The target is glutathione peroxidase from Cafeteria roenbergensis.

Target sequence: MAAAAEAAPAPAAEAPAAAGSPSAASAAPLKPGAKTDSPTSVYDFVATELGTGKLVDLAEYRGRVLLIVNTASKCGFTWQYGPLEELYQKYKDRGFTIIGFPCNQFGKQEPGDDRTIKEFISDTFGVTFPMMSKVAVNGAEQDPLFAFLQREQPGMLGGLFGSGFSWNFVKVLVDREGKPAARFSSLQEPMGMSSAVEKLL

Starting binder sequence: QFSREELLEMMANELAEFIIKFLMEGDEEKIREMIRKTYPKFAGNREKFARHLRRAARFYEKYKDRIEEFLNQ

This is the structural model for those sequences.
Amino acid sequence: MAAAAEAAPAPAAEAPAAAGSPSAASAAPLKPGAKTDSPTSVYDFVATELGTGKLVDLAEYRGRVLLIVNTASKCGFTWQYGPLEELYQKYKDRGFTIIGFPCNQFGKQEPGDDRTIKEFISDTFGVTFPMMSKVAVNGAEQDPLFAFLQREQPGMLGGLFGSGFSWNFVKVLVDREGKPAARFSSLQEPMGMSSAVEKLL
Amino acid sequence: QFSREELLEMMANELAEFIIKFLMEGDEEKIREMIRKTYPKFAGNREKFARHLRRAARFYEKYKDRIEEFLNQ
Repeated sequence: MAAAAEAAPAPAAEAPAAAGSPSAASAAPLKPGAKTDSPTSVYDFVATELGTGKLVDLAEYRGRVLLIVNTASKCGFTWQYGPLEELYQKYKDRGFTIIGFPCNQFGKQEPGDDRTIKEFISDTFGVTFPMMSKVAVNGAEQDPLFAFLQREQPGMLGGLFGSGFSWNFVKVLVDREGKPAARFSSLQEPMGMSSAVEKLL
Repeated sequence: QFSREELLEMMANELAEFIIKFLMEGDEEKIREMIRKTYPKFAGNREKFARHLRRAARFYEKYKDRIEEFLNQ
């Protein structure tokens, strides 16, 4: 195992050349949602940043391992923000990012507006990983990113009970090529995911 | 790849998650259906499943008694 300790060989690795960026085709402004009718990775989506309304092209996360989590401020699992931040801090310098999406569809446990949500998360848990504006994850108003995640990672019980997310704090792990690699239920404690994260780093 | 033990853990967590959902929705028939369809997949691992469901109960005090009723089936 000598010398094999190099993370990605290579940093051949400077930031990608501007070539291939969808935004380089650019006369039309970015819009939230899917960039294409046939998405193949999380990089085919645009989200909206919590509190600012700034559009965030998820292709900006290309090359990083991602953990995408639907969240709520008034849930029995809301304590998970702390360990999620701990997991993020542990791996952020090795190419890992968590992206949280508030969602009010489970028990109406995220009723506040973006400002209320942002203040709570920051003040109570000191969250530093990216947070996006509130979305629907299931149903007629389902955000296109979450339709894609559920298609690619339907869950272990998805064949019996459908592929939708069933509660707050479901986690989808995404590899460095933007492909959803694993889905973890609400009860998966974040620090117990270190091995799964390291397998993709 | 996940080991067999990791996969059982993930499945137990997912089952507990669905039970919480149906308890919050008041849909006990769905809980019974879920038990019937999934319990054989945990053969020999009732303790693991019970541990996960009781862990969830720490955060849903209102449902602790119903969770224990489920575990005594």

All structures and changes in binding described here are predictions, not measurements.

## Mutant 1

M11K+N13Y is predicted to bind far worse than the starting design, which remains the current lead. In the binder's first helix, M11 rests against target M156, while N13 touches target L187 and makes a backbone hydrogen bond to S185. The mutant cannot be placed reliably on the target, so its contacts are unknown.

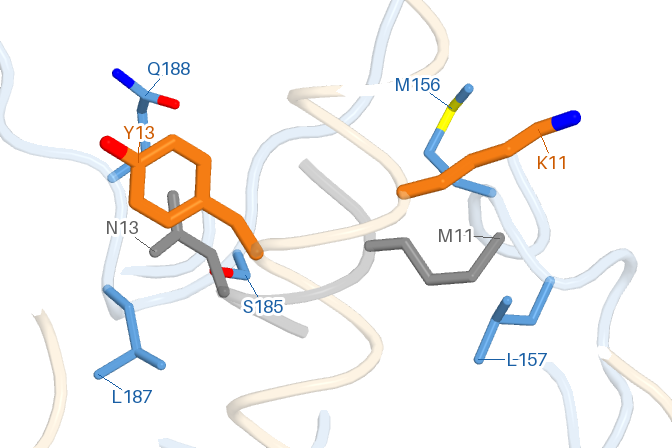
M11K+N13Y near target M156, S185 and L187, with old side chains gray, new ones orange and target residues blue. Each close-up shows one of several predicted models, with close polar atoms joined by dashes; a bond that most other predictions lack is treated as absent in the text.

## Mutant 2

N13Y+M34A+F59G is predicted to bind far better and becomes the current lead. Binder Y13 gives up the bond to target S185 but spreads its ring over L187 and Q188. Binder A34 still meets target F161, while G59 drops a loop's contacts with target G76, F77 and W79. No single mutation can take the credit, though the tolerance of Y13 here casts suspicion on M11K in mutant 1.

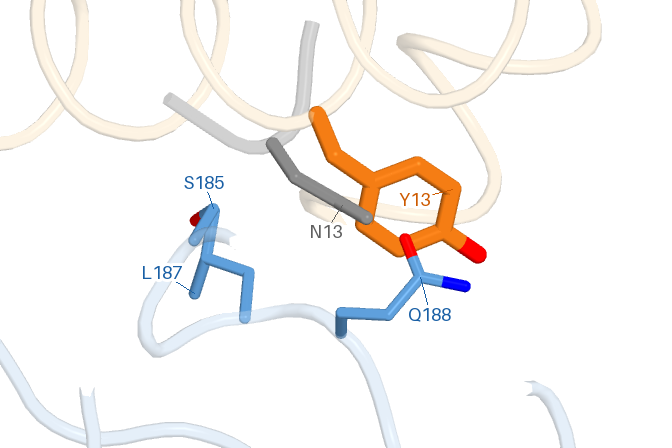
N13Y beside target S185, L187 and Q188.

## Mutant 3

With F18I+M24E+N72D, predicted binding improves, and all three are carried forward. On the binder's first helix, the smaller I18 preserves hydrophobic contact with target L157 and F161, and E24 reaches target W167, which M24 was no longer steadily touching. Binder position 72 makes no lasting contact before or after.

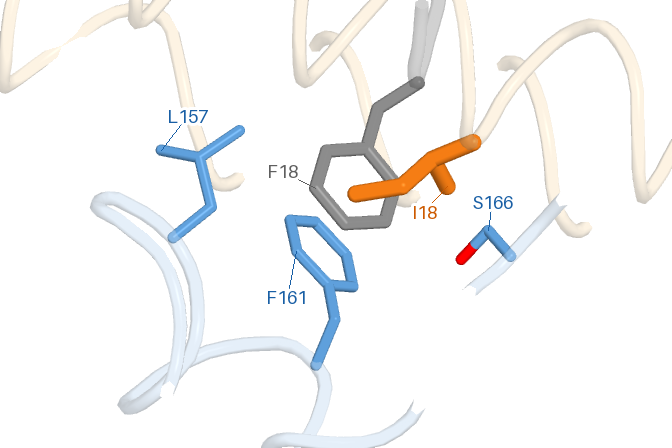
F18I with target L157, F161 and S166.

## Mutant 4

F2V+E17V+I18N makes predicted binding far worse and is dropped. In the current lead, binder F2 lies against target A182 and F184, and binder E17 hydrogen-bonds to target S166, S185 and S186. No dependable complex emerges for the mutant. Valine cannot supply those side-chain bonds, and a polar N18 on the binder probably suits target L157 and F161 poorly.

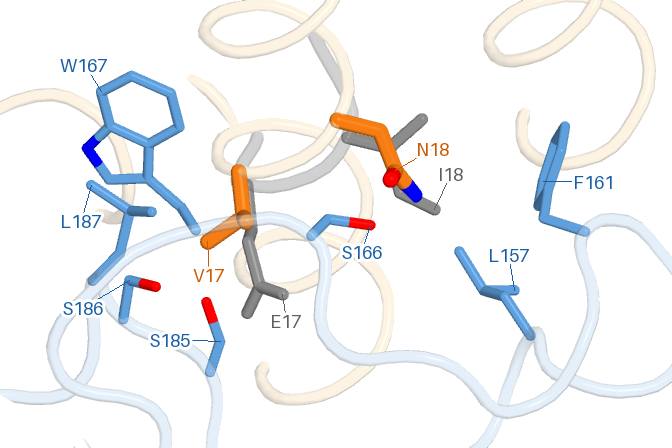
E17V+I18N overlaid on the earlier design's pose, near target F161, S166, S185 and S186.

## Mutant 5

L7T+E9R is predicted to bind better and takes over as the current lead. Binder T7 only grazes target M156, where leucine sat snugly, but binder F2 now reaches that methionine. Binder R9 hydrogen-bonds to target Q188, whereas E9 had no steady partner, and binder Y60 gains contact with target W79 and a hydrogen bond to Q80. These additions may outweigh the lost packing.

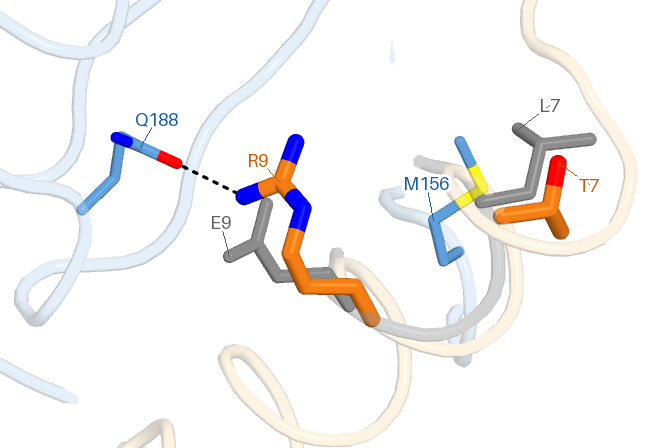
L7T+E9R with target M156 and Q188.

## Mutant 6

For E14L+A57M, the prediction is far worse binding, so neither is kept. Binder E14 hydrogen-bonds to the backbone of target M156 and L157 and forms a salt bridge with R183. Leucine still touches that loop but loses the polar bonds, a likely cost. Binder position 57, in the third helix, has little or no contact either way.

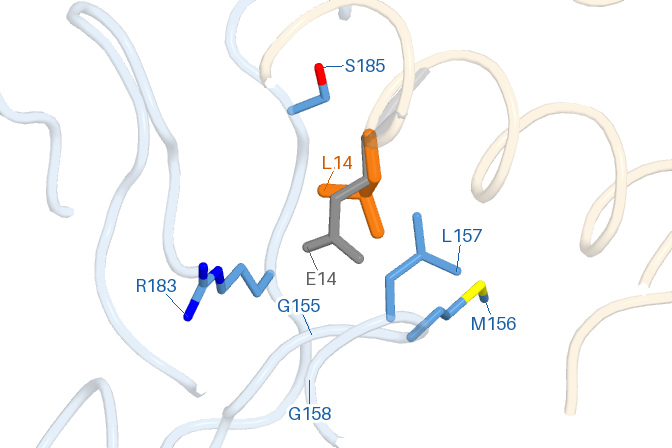
E14L among target M156, L157, R183 and S185.

## Mutant 7

I20K+Y60K+Y63N is expected to bind far worse, leaving the current lead in place. Binder K20 keeps target F77 and W167 but loses L187. In the binder's loop, K60 retains only target F77, giving up W79, Q80 and L187, while binder N63 no longer reaches F77. Charged and polar replacements seem ill suited to this largely hydrophobic patch.

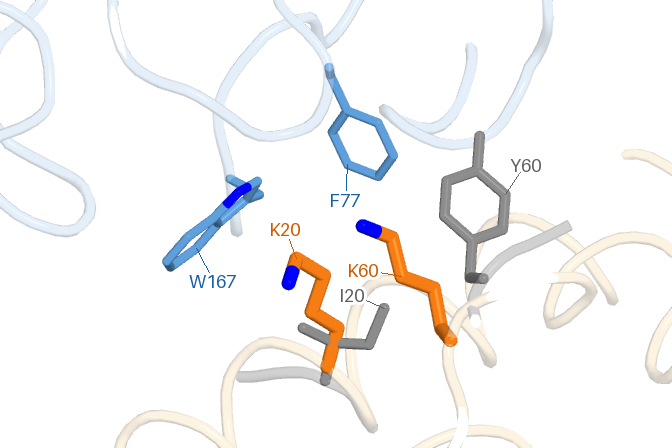
I20K+Y60K near target F77 and W167, with the old binder overlaid on the new pose.

## Mutant 8

Predicted binding is worse with I18W+K37R, and the pair is discarded. Binder W18 keeps target F161 and adds S166, while R37, in the binder's second helix, moves from target F161 to L160. Binder F2 also leaves target M156. These shifts do not clearly explain the decline.

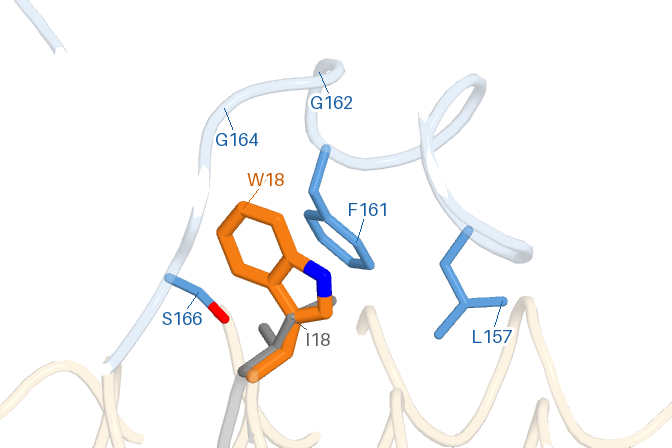
I18W beside target L157, F161 and S166.

## Mutant 9

F22Y+T38V+Y60Q is predicted to bind worse and is not retained. Binder Q60 still touches target F77 and L187, but lacks tyrosine's packing against W79 and its hydrogen bonds to Q80 and the L187 backbone. Those losses may matter more than the contact binder V38 gains with target F161. Binder position 22 has no steady contact in either form.

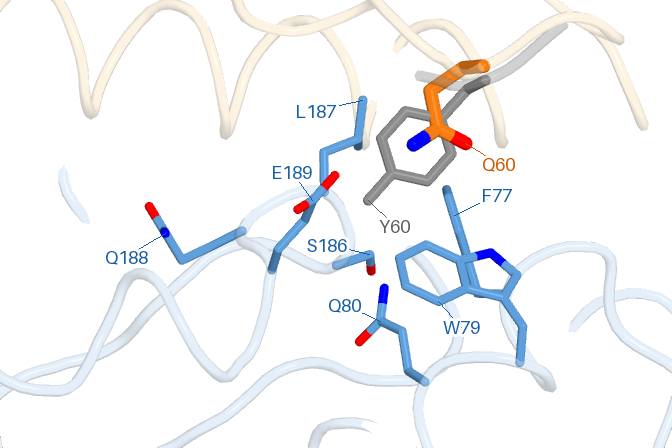
Y60Q with target F77, W79, Q80 and L187.

## Mutant 10

T7F+Y13S+L15S gives far worse predicted binding, and the current lead stands. The mutant's placement is uncertain. Serine removes the binder Y13 ring that covers target L187 and Q188, a plausible cost. Binder T7 and L15 only brush target M156 and L157, respectively, though L15 might also support the binder's own fold.

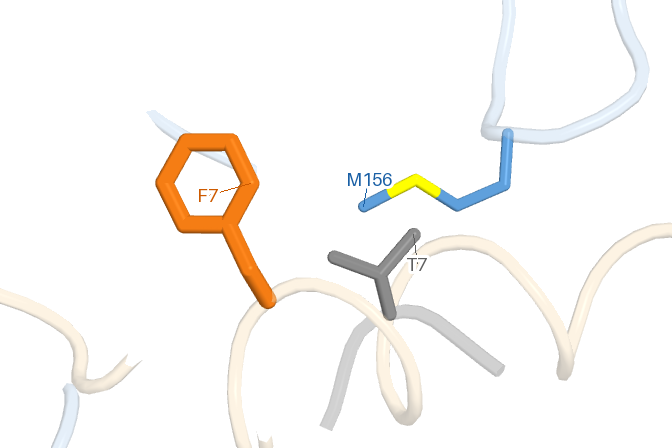
T7F overlaid on the earlier design's pose, beside target M156.

## Mutant 11

With E17Q+K21T+K41Y, the binder is predicted to bind far worse, so none is adopted. No trustworthy arrangement is available for comparing contacts. Glutamine keeps roughly the shape of binder E17 but not its charge, which may weaken the hydrogen bonds around target S186. Replacing binder K21, which leans on target S166, or binder K41, which skims target L160, could also contribute.

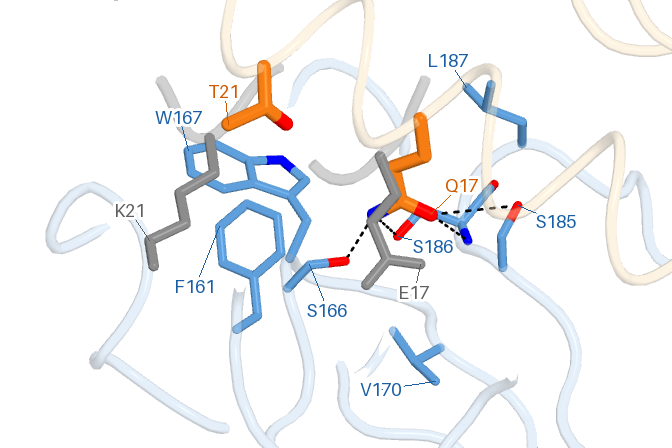
E17Q+K21T near target S166, W167, S185 and S186.

## Mutant 12

T7Y+K21N+Y60L worsens predicted binding and is set aside. Binder Y7 settles against target M156, and binder N21 adds target W167. Binder L60, however, loses target W79 and the hydrogen bonds to Q80 and L187, as glutamine did. This suggests that hydrophobicity alone does not replace tyrosine's ring and hydroxyl.

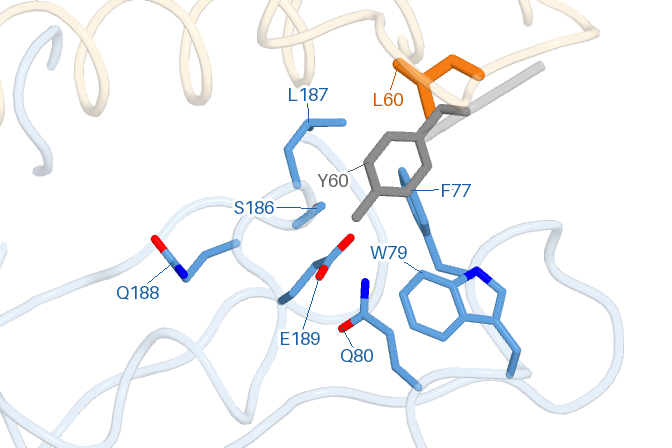
Y60L with target F77, W79, Q80 and L187.

## Mutant 13

Y13H+E14R+A56S is predicted to bind far worse than the current lead and goes no further. Binder H13 and S56 preserve their predecessors' contacts. Binder R14 finds hydrogen bonds to target M156, G164 and S166, but puts a positive charge near target R183. Exchanging a salt bridge for repulsion is the likeliest explanation.

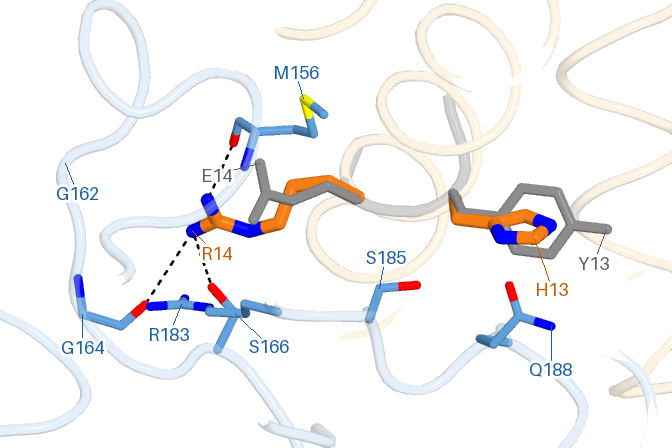
Y13H+E14R among target M156, S166, R183 and Q188.

## Mutant 14

Modelled binding is far worse for L15E+I18M, so the current lead is unchanged. Binder L15 lightly touches target L157, and binder I18 rests on target F161, but the mutant has no reliable placement. A new charge in these hydrophobic surroundings may be more disruptive than the methionine, although the two are not tested separately.

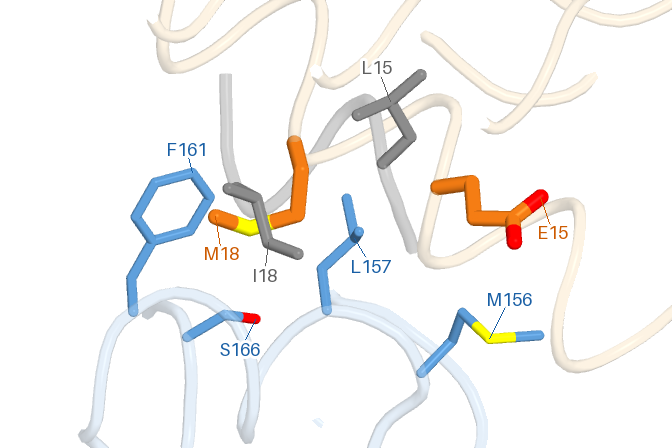
L15E+I18M near target M156, L157 and F161.

## Mutant 15

E17Y+E24M is predicted to bind far worse and is not kept. Binder Y17 lies against target S166, W167, S186 and L187 without any of glutamate's hydrogen bonds. Binder M24 loses steady contact with target W167, and the binder shifts on the target. Aromatic packing appears to be a poor substitute for the polar network.

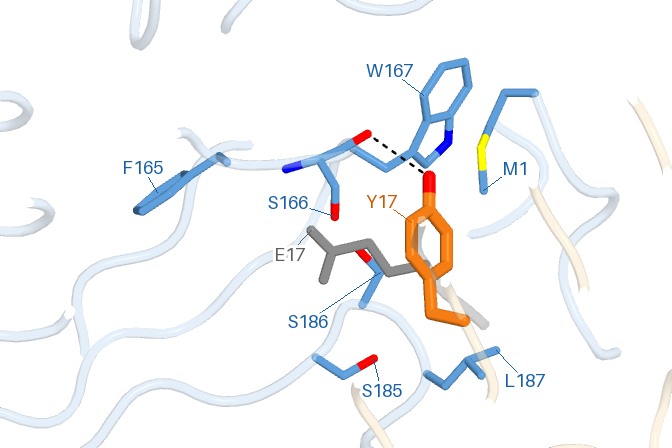
E17Y beside target S166, W167, S186 and L187.

## The overall best design

Mutant 5 is the best overall and is predicted to bind far better than the starting design. It carries L7T+E9R+N13Y+F18I+M24E+M34A+F59G+N72D, and its interface is modelled with confidence.

Final binder sequence: QFSREETLRMMAYELAEIIIKFLEEGDEEKIREAIRKTYPKFAGNREKFARHLRRAARGYEKYKDRIEEFLDQ

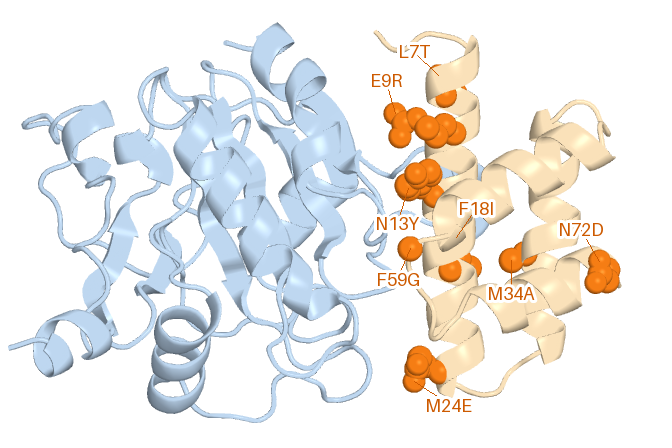
The final complex, with the target pale blue, the binder pale orange and side chains that differ from the start as orange spheres.

## What this target wants

Because the mutations come in groups, preferences at single positions are inferences. The predictions favor a first helix built around two glutamates: binder E14 pairs with target R183 and the M156 and L157 backbone, while binder E17 hydrogen-bonds to target S166, S185 and S186. Every mutant replacing either is predicted to bind far worse.

Around these, the predictions favor hydrophobic cover: binder F2, M10 and M11 around target M156, binder I18 on target F161, and binder I20 against target F77, W167 and L187. Tyrosine suits binder position 13, over target L187 and Q188, and position 60, where it packs against target F77 and W79 and bonds to Q80. Arginine at binder position 9 can add a hydrogen bond to target Q188, while binder positions 7, 34 and 59 tolerate small residues.

The predictions argue against neutralizing binder E14 or E17, bringing positive charge near target R183, replacing binder Y60, or putting charged or polar side chains at binder positions 11, 15, 18 and 20.